User: How does this 88-residue minibinder sit on its target, an ABM domain-containing protein from Rhodobacterales?

Starting design: GLEEEIKEDLEKMAEIEEVIAELLKEKDEVVKELHEAPEGEKERREELMNQIRQYWGKLFFQYPYIKRVGKKVIKKTKELMKELGLDN

Target: MKEAAIAVVYPDEDTFEDHVQAVLAMLPGTRRFPGCLEAHAGINRDRFEIAIFHLWESLDHLDRYLTWRAERGDFDARSATMRREQEFRTFSVP

The two are predicted to dock like this:
Amino acid sequence: MKEAAIAVVYPDEDTFEDHVQAVLAMLPGTRRFPGCLEAHAGINRDRFEIAIFHLWESLDHLDRYLTWRAERGDFDARSATMRREQEFRTFSVP
Amino acid sequence: GLEEEIKEDLEKMAEIEEVIAELLKEKDEVVKELHEAPEGEKERREELMNQIRQYWGKLFFQYPYIKRVGKKVIKKTKELMKELGLDN
Repeated sequence: MKEAAIAVVYPDEDTFEDHVQAVLAMLPGTRRFPGCLEAHAGINRDRFEIAIFHLWESLDHLDRYLTWRAERGDFDARSATMRREQEFRTFSVP
Repeated sequence: GLEEEIKEDLEKMAEIEEVIAELLKEKDEVVKELHEAPEGEKERREELMNQIRQYWGKLFFQYPYIKRVGKKVIKKTKELMKELGLDN
């Protein structure tokens, strides 16, 4: 059963474009991680929001990816530039 | 004062770090249980998968929280050093 992950992040306005570039730069690496089927970013400059969408072969593959990211400390660095809490949810995909 | 505020923030960070570590440990235990669950036990497997999803939801709440507290510590430490004449 495939798993989708959706996040919306709210970067501070003065660092928004830096965060956009960081997200776009990370996407190719995410797409190469085992089990990643798709990885995309949507950018809304009017609201200073970035939507991130992943599709994974399974919840297990997504969990391995997120665990790997957490062990690297990637989440800590990213959250330092947010004006409010991010939203994050995953879904099974029939 | 600033010294007491910094100590309180550092204690809060330590508490949040313990929460993150415990959540990751508990999530890993659920992942192990899911890997061991027979494929025919669909209801149990779905429950375990939902728990893993919930753990990641909780983790994504804690990481921004600890970082905000950390930024307060850095700011207050710089202010304290300035008050004590220790910054050059």

Expert: Its second helix makes most of the contacts. Binder Met49, Ile52 and Arg53 gather around target Leu59, while binder Trp56 and Phe60 cover a largely nonpolar patch around target Leu66. The helix continues past the target's loop from Ala80 to Gln86. From the binder's first helix, Lys27 and His35 reach target Asp63 and Asp60, respectively. All structures and outcomes here are computed, not measured.

User: What does p.Phe60Val do to the binder?

Expert: The modelled interaction gets much weaker. Phe60 nestles among target Leu66, Phe75, Gln86 and Phe88, and with valine no reliable binding arrangement emerges. The smaller side chain probably cannot fill that space.

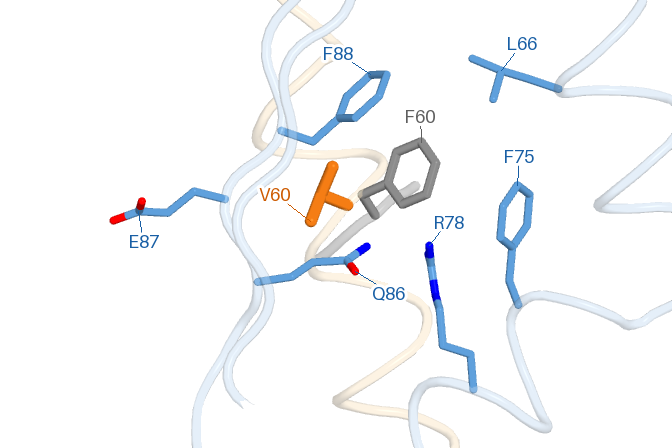
Binder p.Phe60Val overlaid on the earlier pose, with the old side chain gray, the new one orange and target residues, including Leu66, Phe75 and Phe88, blue. Dashes in these pictures mark polar contacts in a single prediction; some don't hold up in repeat predictions, and the text doesn't count them.

User: What about p.Lys27Asn, p.Arg53His and p.Trp56Arg together?

Expert: This candidate is predicted to bind far more weakly. Originally, binder Lys27 and Arg53 form salt bridges with target Asp63 and Glu3, respectively, and Trp56 lies against target Leu66 and Thr67. The candidate's placement is uncertain, and no single mutation can be blamed.

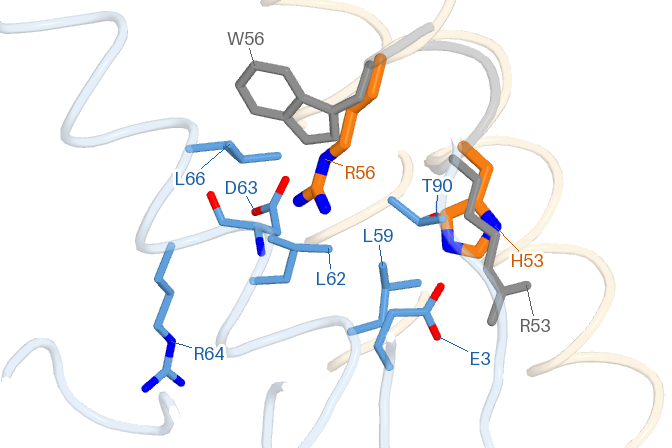
Binder p.Trp56Arg and p.Arg53His overlaid on the earlier pose, near target Glu3, Leu59 and Asp63.

User: And p.Arg53Leu alone?

Expert: The predicted effect is strongly negative. Arg53 pairs its charge with target Glu3 while leaning on target Leu59. Leucine offers only nonpolar contact, and the binder no longer finds a convincing position, suggesting that arginine's charge or reach matters.

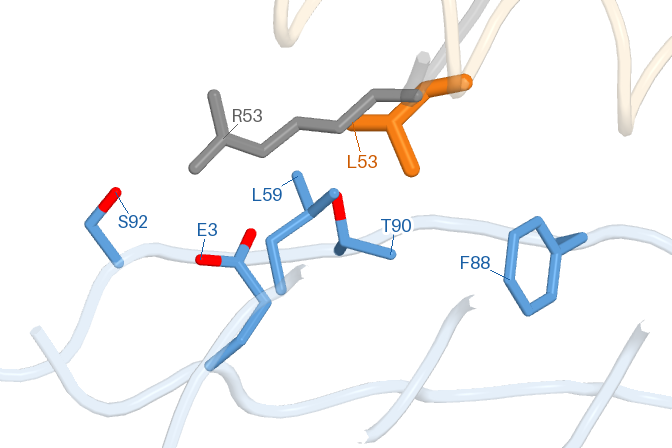
Binder p.Arg53Leu beside target Glu3, Leu59 and Ser92.

User: How does p.Lys67Gly fare?

Expert: The modelled interaction gets stronger, making this the current lead. Lys67 rests against target Asp76, Ser79 and Ala80, whereas glycine only grazes the last two. Elsewhere, binder Tyr63 gains contact with target Asp76, and binder Pro64 and Arg68 with target Glu85. Removing bulk may let the helix settle better.

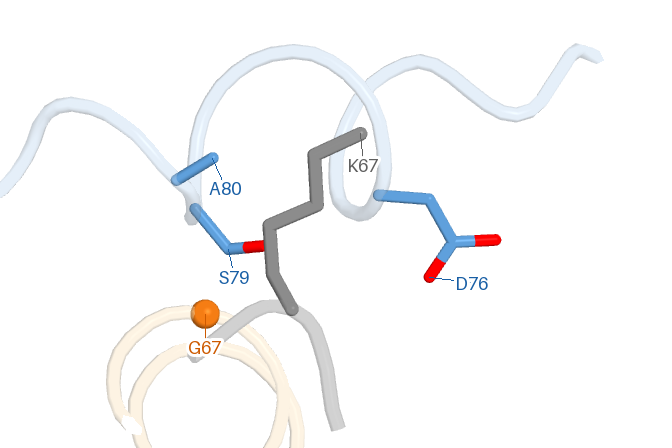
Binder p.Lys67Gly facing target Asp76, Ser79 and Ala80.

User: What happens on adding p.Arg68Gln?

Expert: It is computed to be highly unfavorable. Arg68 forms a salt bridge with Glu85 in the target's loop, while neutral glutamine merely brushes target Met82. Losing the charge pair is a likely cause.

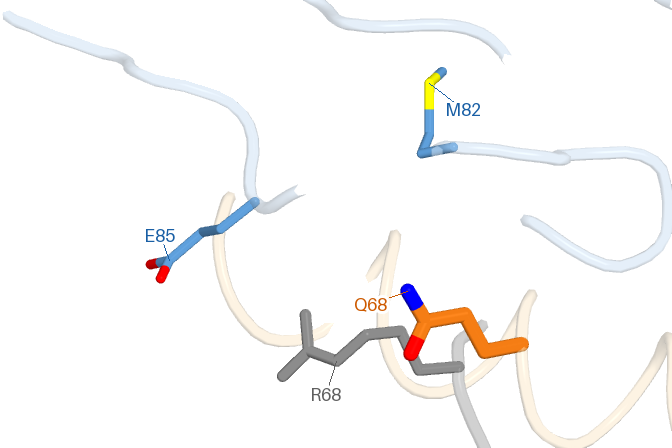
Binder p.Arg68Gln with target Met82 and Glu85.

User: And p.Pro64His?

Expert: This candidate is predicted to bind more tightly and becomes the current lead, retaining Gly67. Proline touches target Glu85, and histidine reaches target Arg84 as well. Some contacts disappear, including binder Phe60 with target Leu66 and binder Arg68's close fit against Glu85. Replacing proline may also relieve strain in the helix, though the contacts cannot establish that.

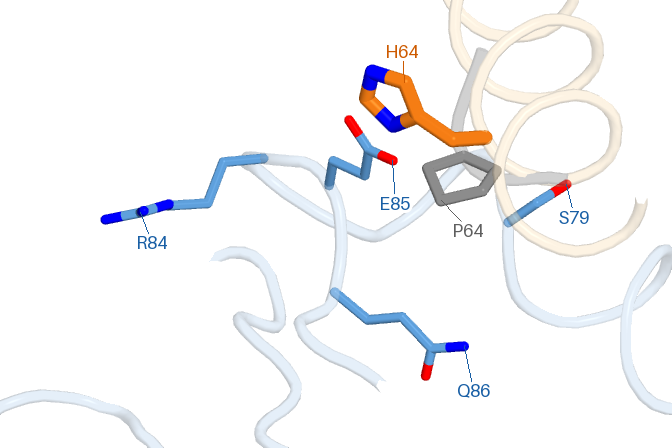
Binder p.Pro64His next to target Arg84 and Glu85.

User: What does p.Phe60Val do in this background?

Expert: Predicted binding is much weaker than for the current lead. Valine still meets target Gln86 and Phe88 but loses target Phe75. An aromatic ring seems better able to span the gap between the target's helix and strand.

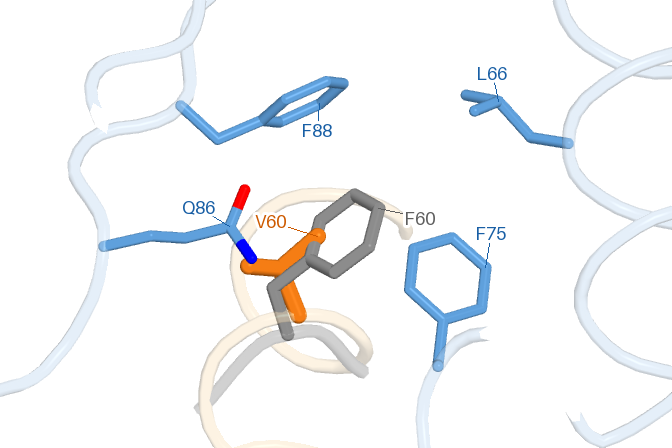
Binder p.Phe60Val among target Leu66, Phe75, Gln86 and Phe88.

User: How about p.His64Glu?

Expert: Its predicted effect is negative. Glutamate gains a hydrogen bond to target Gln86 but gives up contact with target Arg84. Placing a negative charge beside target Glu85 may outweigh the new bond.

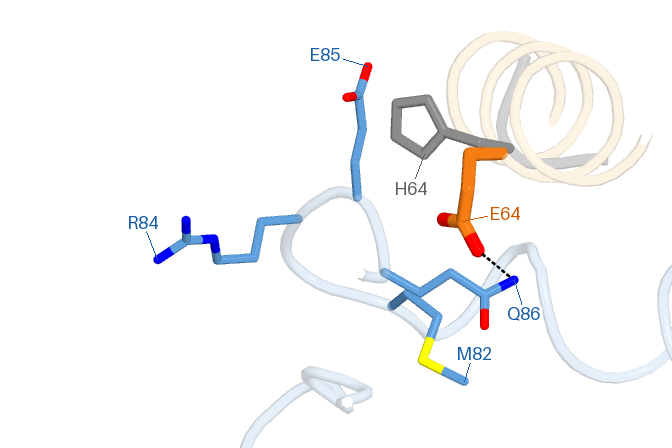
Binder p.His64Glu near target Arg84, Glu85 and Gln86.

User: What comes of combining p.Arg53Met, p.Tyr63Gln and p.Gly67Leu?

Expert: The modelled interaction weakens sharply. Met53 touches target Leu59, Phe88 and Thr90, but lacks arginine's salt bridge to target Glu3 and hydrogen bond to target Ser92. Gln63 keeps target Phe75 and loses target Asp76, which binder Leu67 now contacts. Lost polar bonds and renewed bulk at position 67 are both plausible costs, but cannot be separated here.

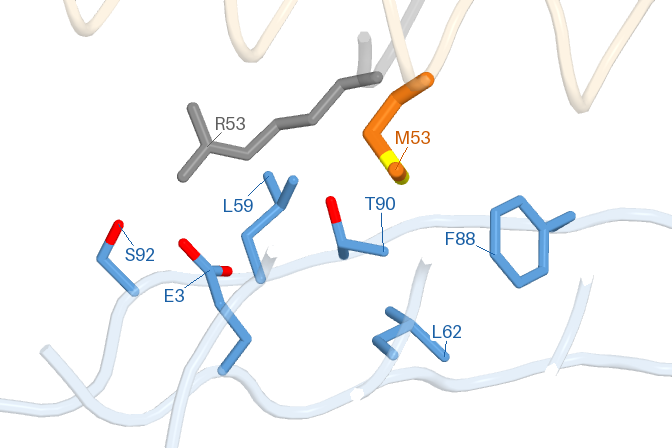
Binder p.Arg53Met with target Glu3, Leu59, Phe88 and Thr90.

User: What about p.His64Asn?

Expert: Predicted binding is essentially unchanged, so the current lead keeps His64. Asparagine loses target Arg84, stays against target Glu85 and hydrogen-bonds to the backbone of target Gln86. Binder Arg68 also regains its salt bridge to Glu85. The Arg84 contact therefore looks replaceable.

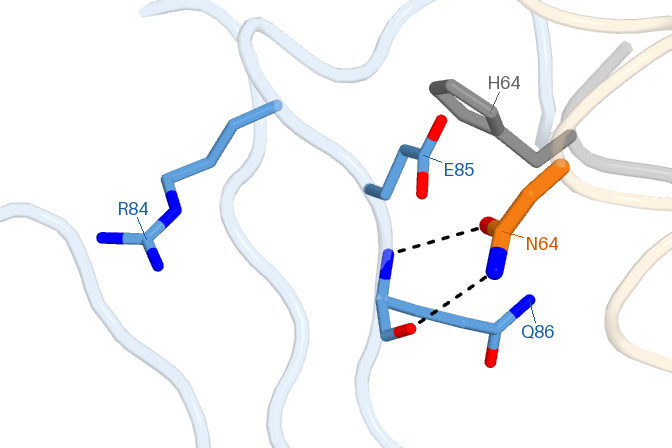
Binder p.His64Asn alongside target Arg84, Glu85 and Gln86.

User: And p.Tyr63Val?

Expert: The computed effect is about neutral, and the mutation is not carried forward. Valine preserves contact with target Phe75 while losing target Asp76, and binder Trp56 picks up target Ala70. A smaller nonpolar side chain apparently suffices at binder position 63.

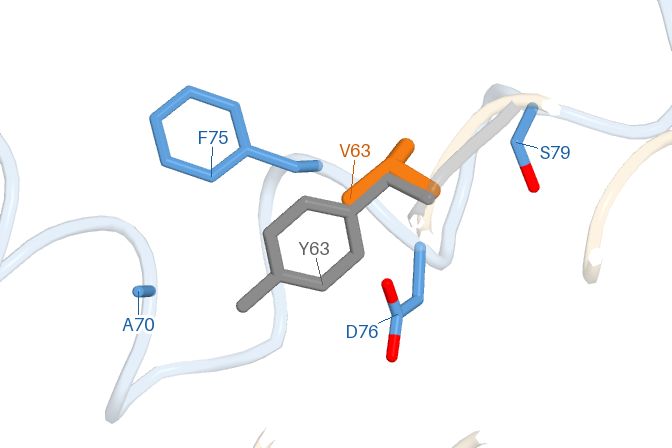
Binder p.Tyr63Val opposite target Phe75 and Asp76.

User: How do p.Trp56Met, p.Phe60Trp and p.Phe61His fare together?

Expert: They are computed to be very unfavorable. Met56 lacks tryptophan's hydrogen bond to target Asp63, Trp60 trades target Gln86 for Leu66, and His61 hydrogen-bonds to target Glu85, which Phe61 hardly reaches. The binder shifts, and its first helix loses contacts with target Asp60, Thr67 and Ala70. Reshaping the central aromatic residues may disturb the wider fit, although no mutation is isolated.

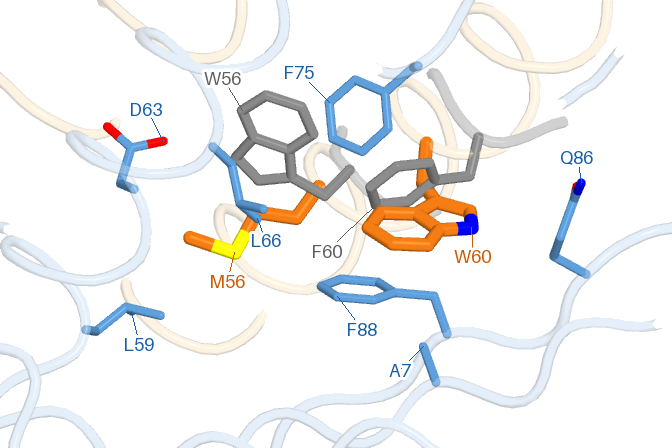
Binder p.Trp56Met and p.Phe60Trp near target Asp63, Leu66, Phe75 and Phe88.

User: What does p.Phe60Tyr do?

Expert: This candidate is predicted to bind more weakly. Both rings meet target Phe75, Gln86 and Phe88, so the contacts do not explain the difference. Burying tyrosine's hydroxyl in mostly nonpolar surroundings could be costly.

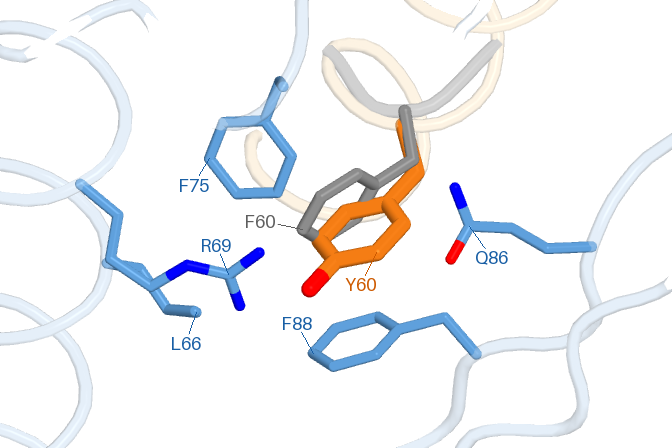
Binder p.Phe60Tyr amid target Phe75, Gln86 and Phe88.

User: And p.His64Lys?

Expert: The modelled interaction gets weaker. Lysine forms a salt bridge with target Glu85 but loses histidine's contact with target Arg84, whose positive charge may repel it. Taken with glutamate and asparagine, this suggests the position suits a polar, largely uncharged side chain.

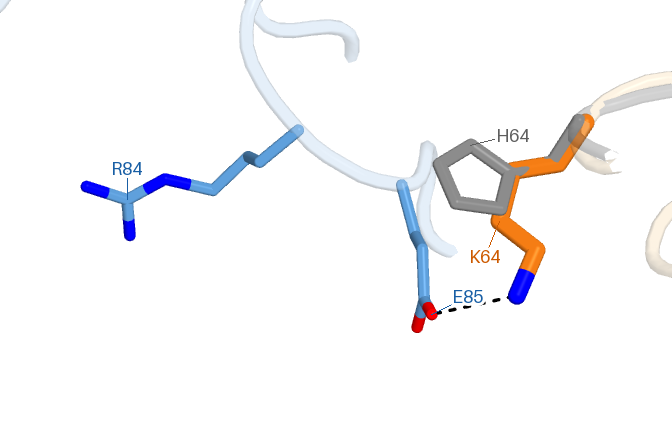
Binder p.His64Lys beside target Arg84 and Glu85.

User: What about p.Leu59Ile, p.Phe61Lys and p.Gly70Met?

Expert: The predicted effect is positive, and all three enter the current lead. Lys61 turns a marginal contact with target Glu85 into a salt bridge. Met70 lies against target Ala80, which glycine only skims. Binder position 59 has no lasting target contact before or after. Either new interaction could help, but their shares are unknown.

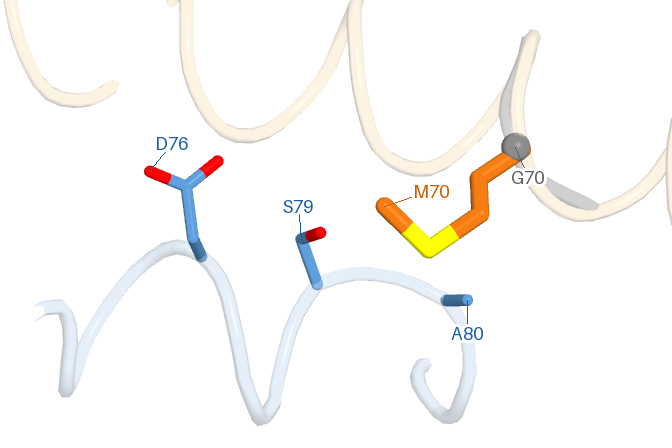
Binder p.Gly70Met near target Asp76, Ser79 and Ala80.

User: What follows from p.Glu17Lys, p.Gln54Glu and p.Met70Gly?

Expert: The modelled interaction stays about as strong, and the current lead stands. Lys17 replaces a like-charge approach to target Asp76 with a salt bridge, while Gly70 surrenders most contact with target Ala80. Binder position 54 has no steady partner either way. A gain and a loss may cancel, or each may matter little.

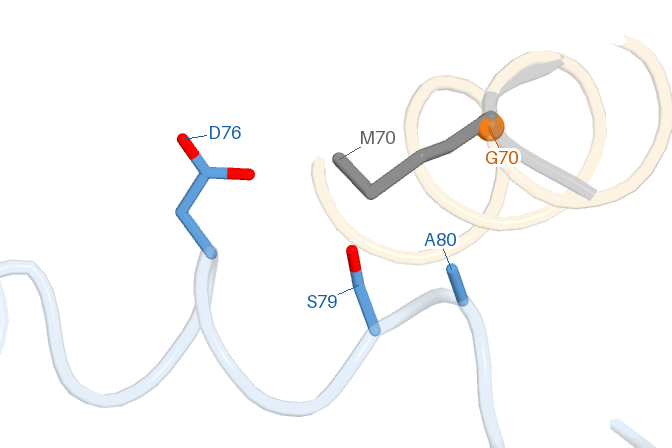
Binder p.Met70Gly facing target Asp76, Ser79 and Ala80.

User: And p.Glu17Tyr, p.Tyr63Arg and p.Gly67Phe?

Expert: This combination is predicted to bind much more weakly. Tyr17 scarcely reaches target Asp76, and Arg63 keeps target Phe75 but loses Asp76. Unlike glycine, Phe67 presses against target Met82, Arg84 and Glu85. Meanwhile, binder Lys61 and Lys71 lose their salt bridges to target Glu85 and Asp12, and binder Met70 leaves target Ala80. The large ring may displace its neighbors from the loop, though the other mutations could contribute.

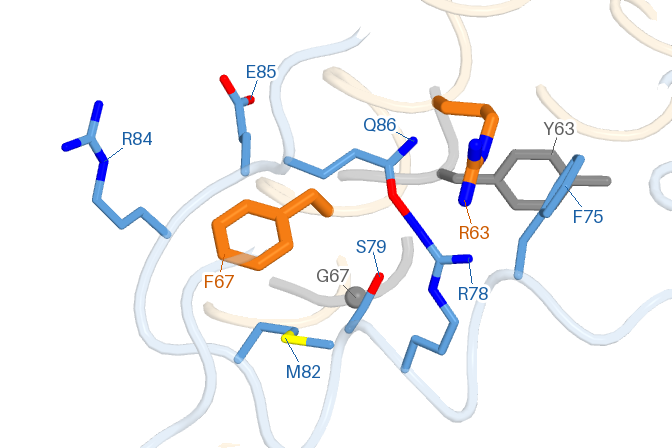
Binder p.Tyr63Arg and p.Gly67Phe with target Phe75, Ser79, Met82 and Glu85.

User: Which design comes out best overall?

Expert: It is the candidate carrying p.Leu59Ile, p.Phe61Lys, p.Pro64His, p.Lys67Gly and p.Gly70Met. It is predicted to bind far more tightly than the starting design, with a confidently modelled interface.

Final design: GLEEEIKEDLEKMAEIEEVIAELLKEKDEVVKELHEAPEGEKERREELMNQIRQYWGKIFKQYHYIGRVMKKVIKKTKELMKELGLDN

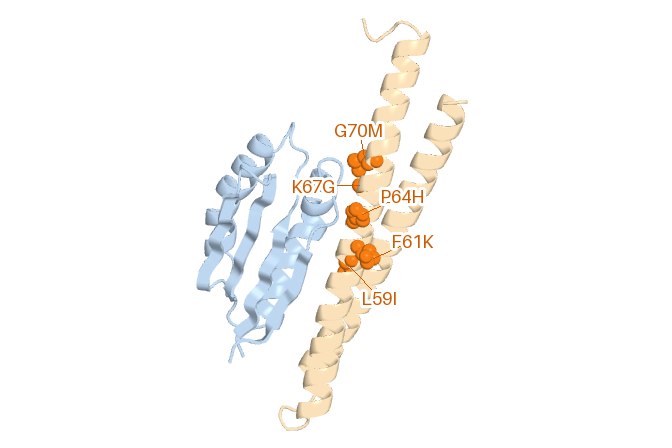
The whole final complex, with the target pale blue, the binder pale orange and side chains that differ from the start as orange spheres.

User: What does this target want from a binder?

Expert: The predictions favor phenylalanine at binder position 60, against target Phe75 and Phe88, and arginine at 53, reaching target Glu3. Binder Trp56 and Lys27 hold the target helix around Asp63 and Thr67, although they are changed only in combinations.

Along the target's loop, the predictions favor histidine or asparagine at binder position 64 and tiny glycine at 67. A positive partner for target Glu85 also appears useful, supplied by binder Arg68 earlier and Lys61 in the final design. Binder position 63 accepts tyrosine or valine, while the value of Met70 remains unresolved.

The binder changes to avoid are valine or tyrosine at 60, nonpolar replacements at 53, proline, glutamate or lysine at 64, and probably bulky side chains at 67.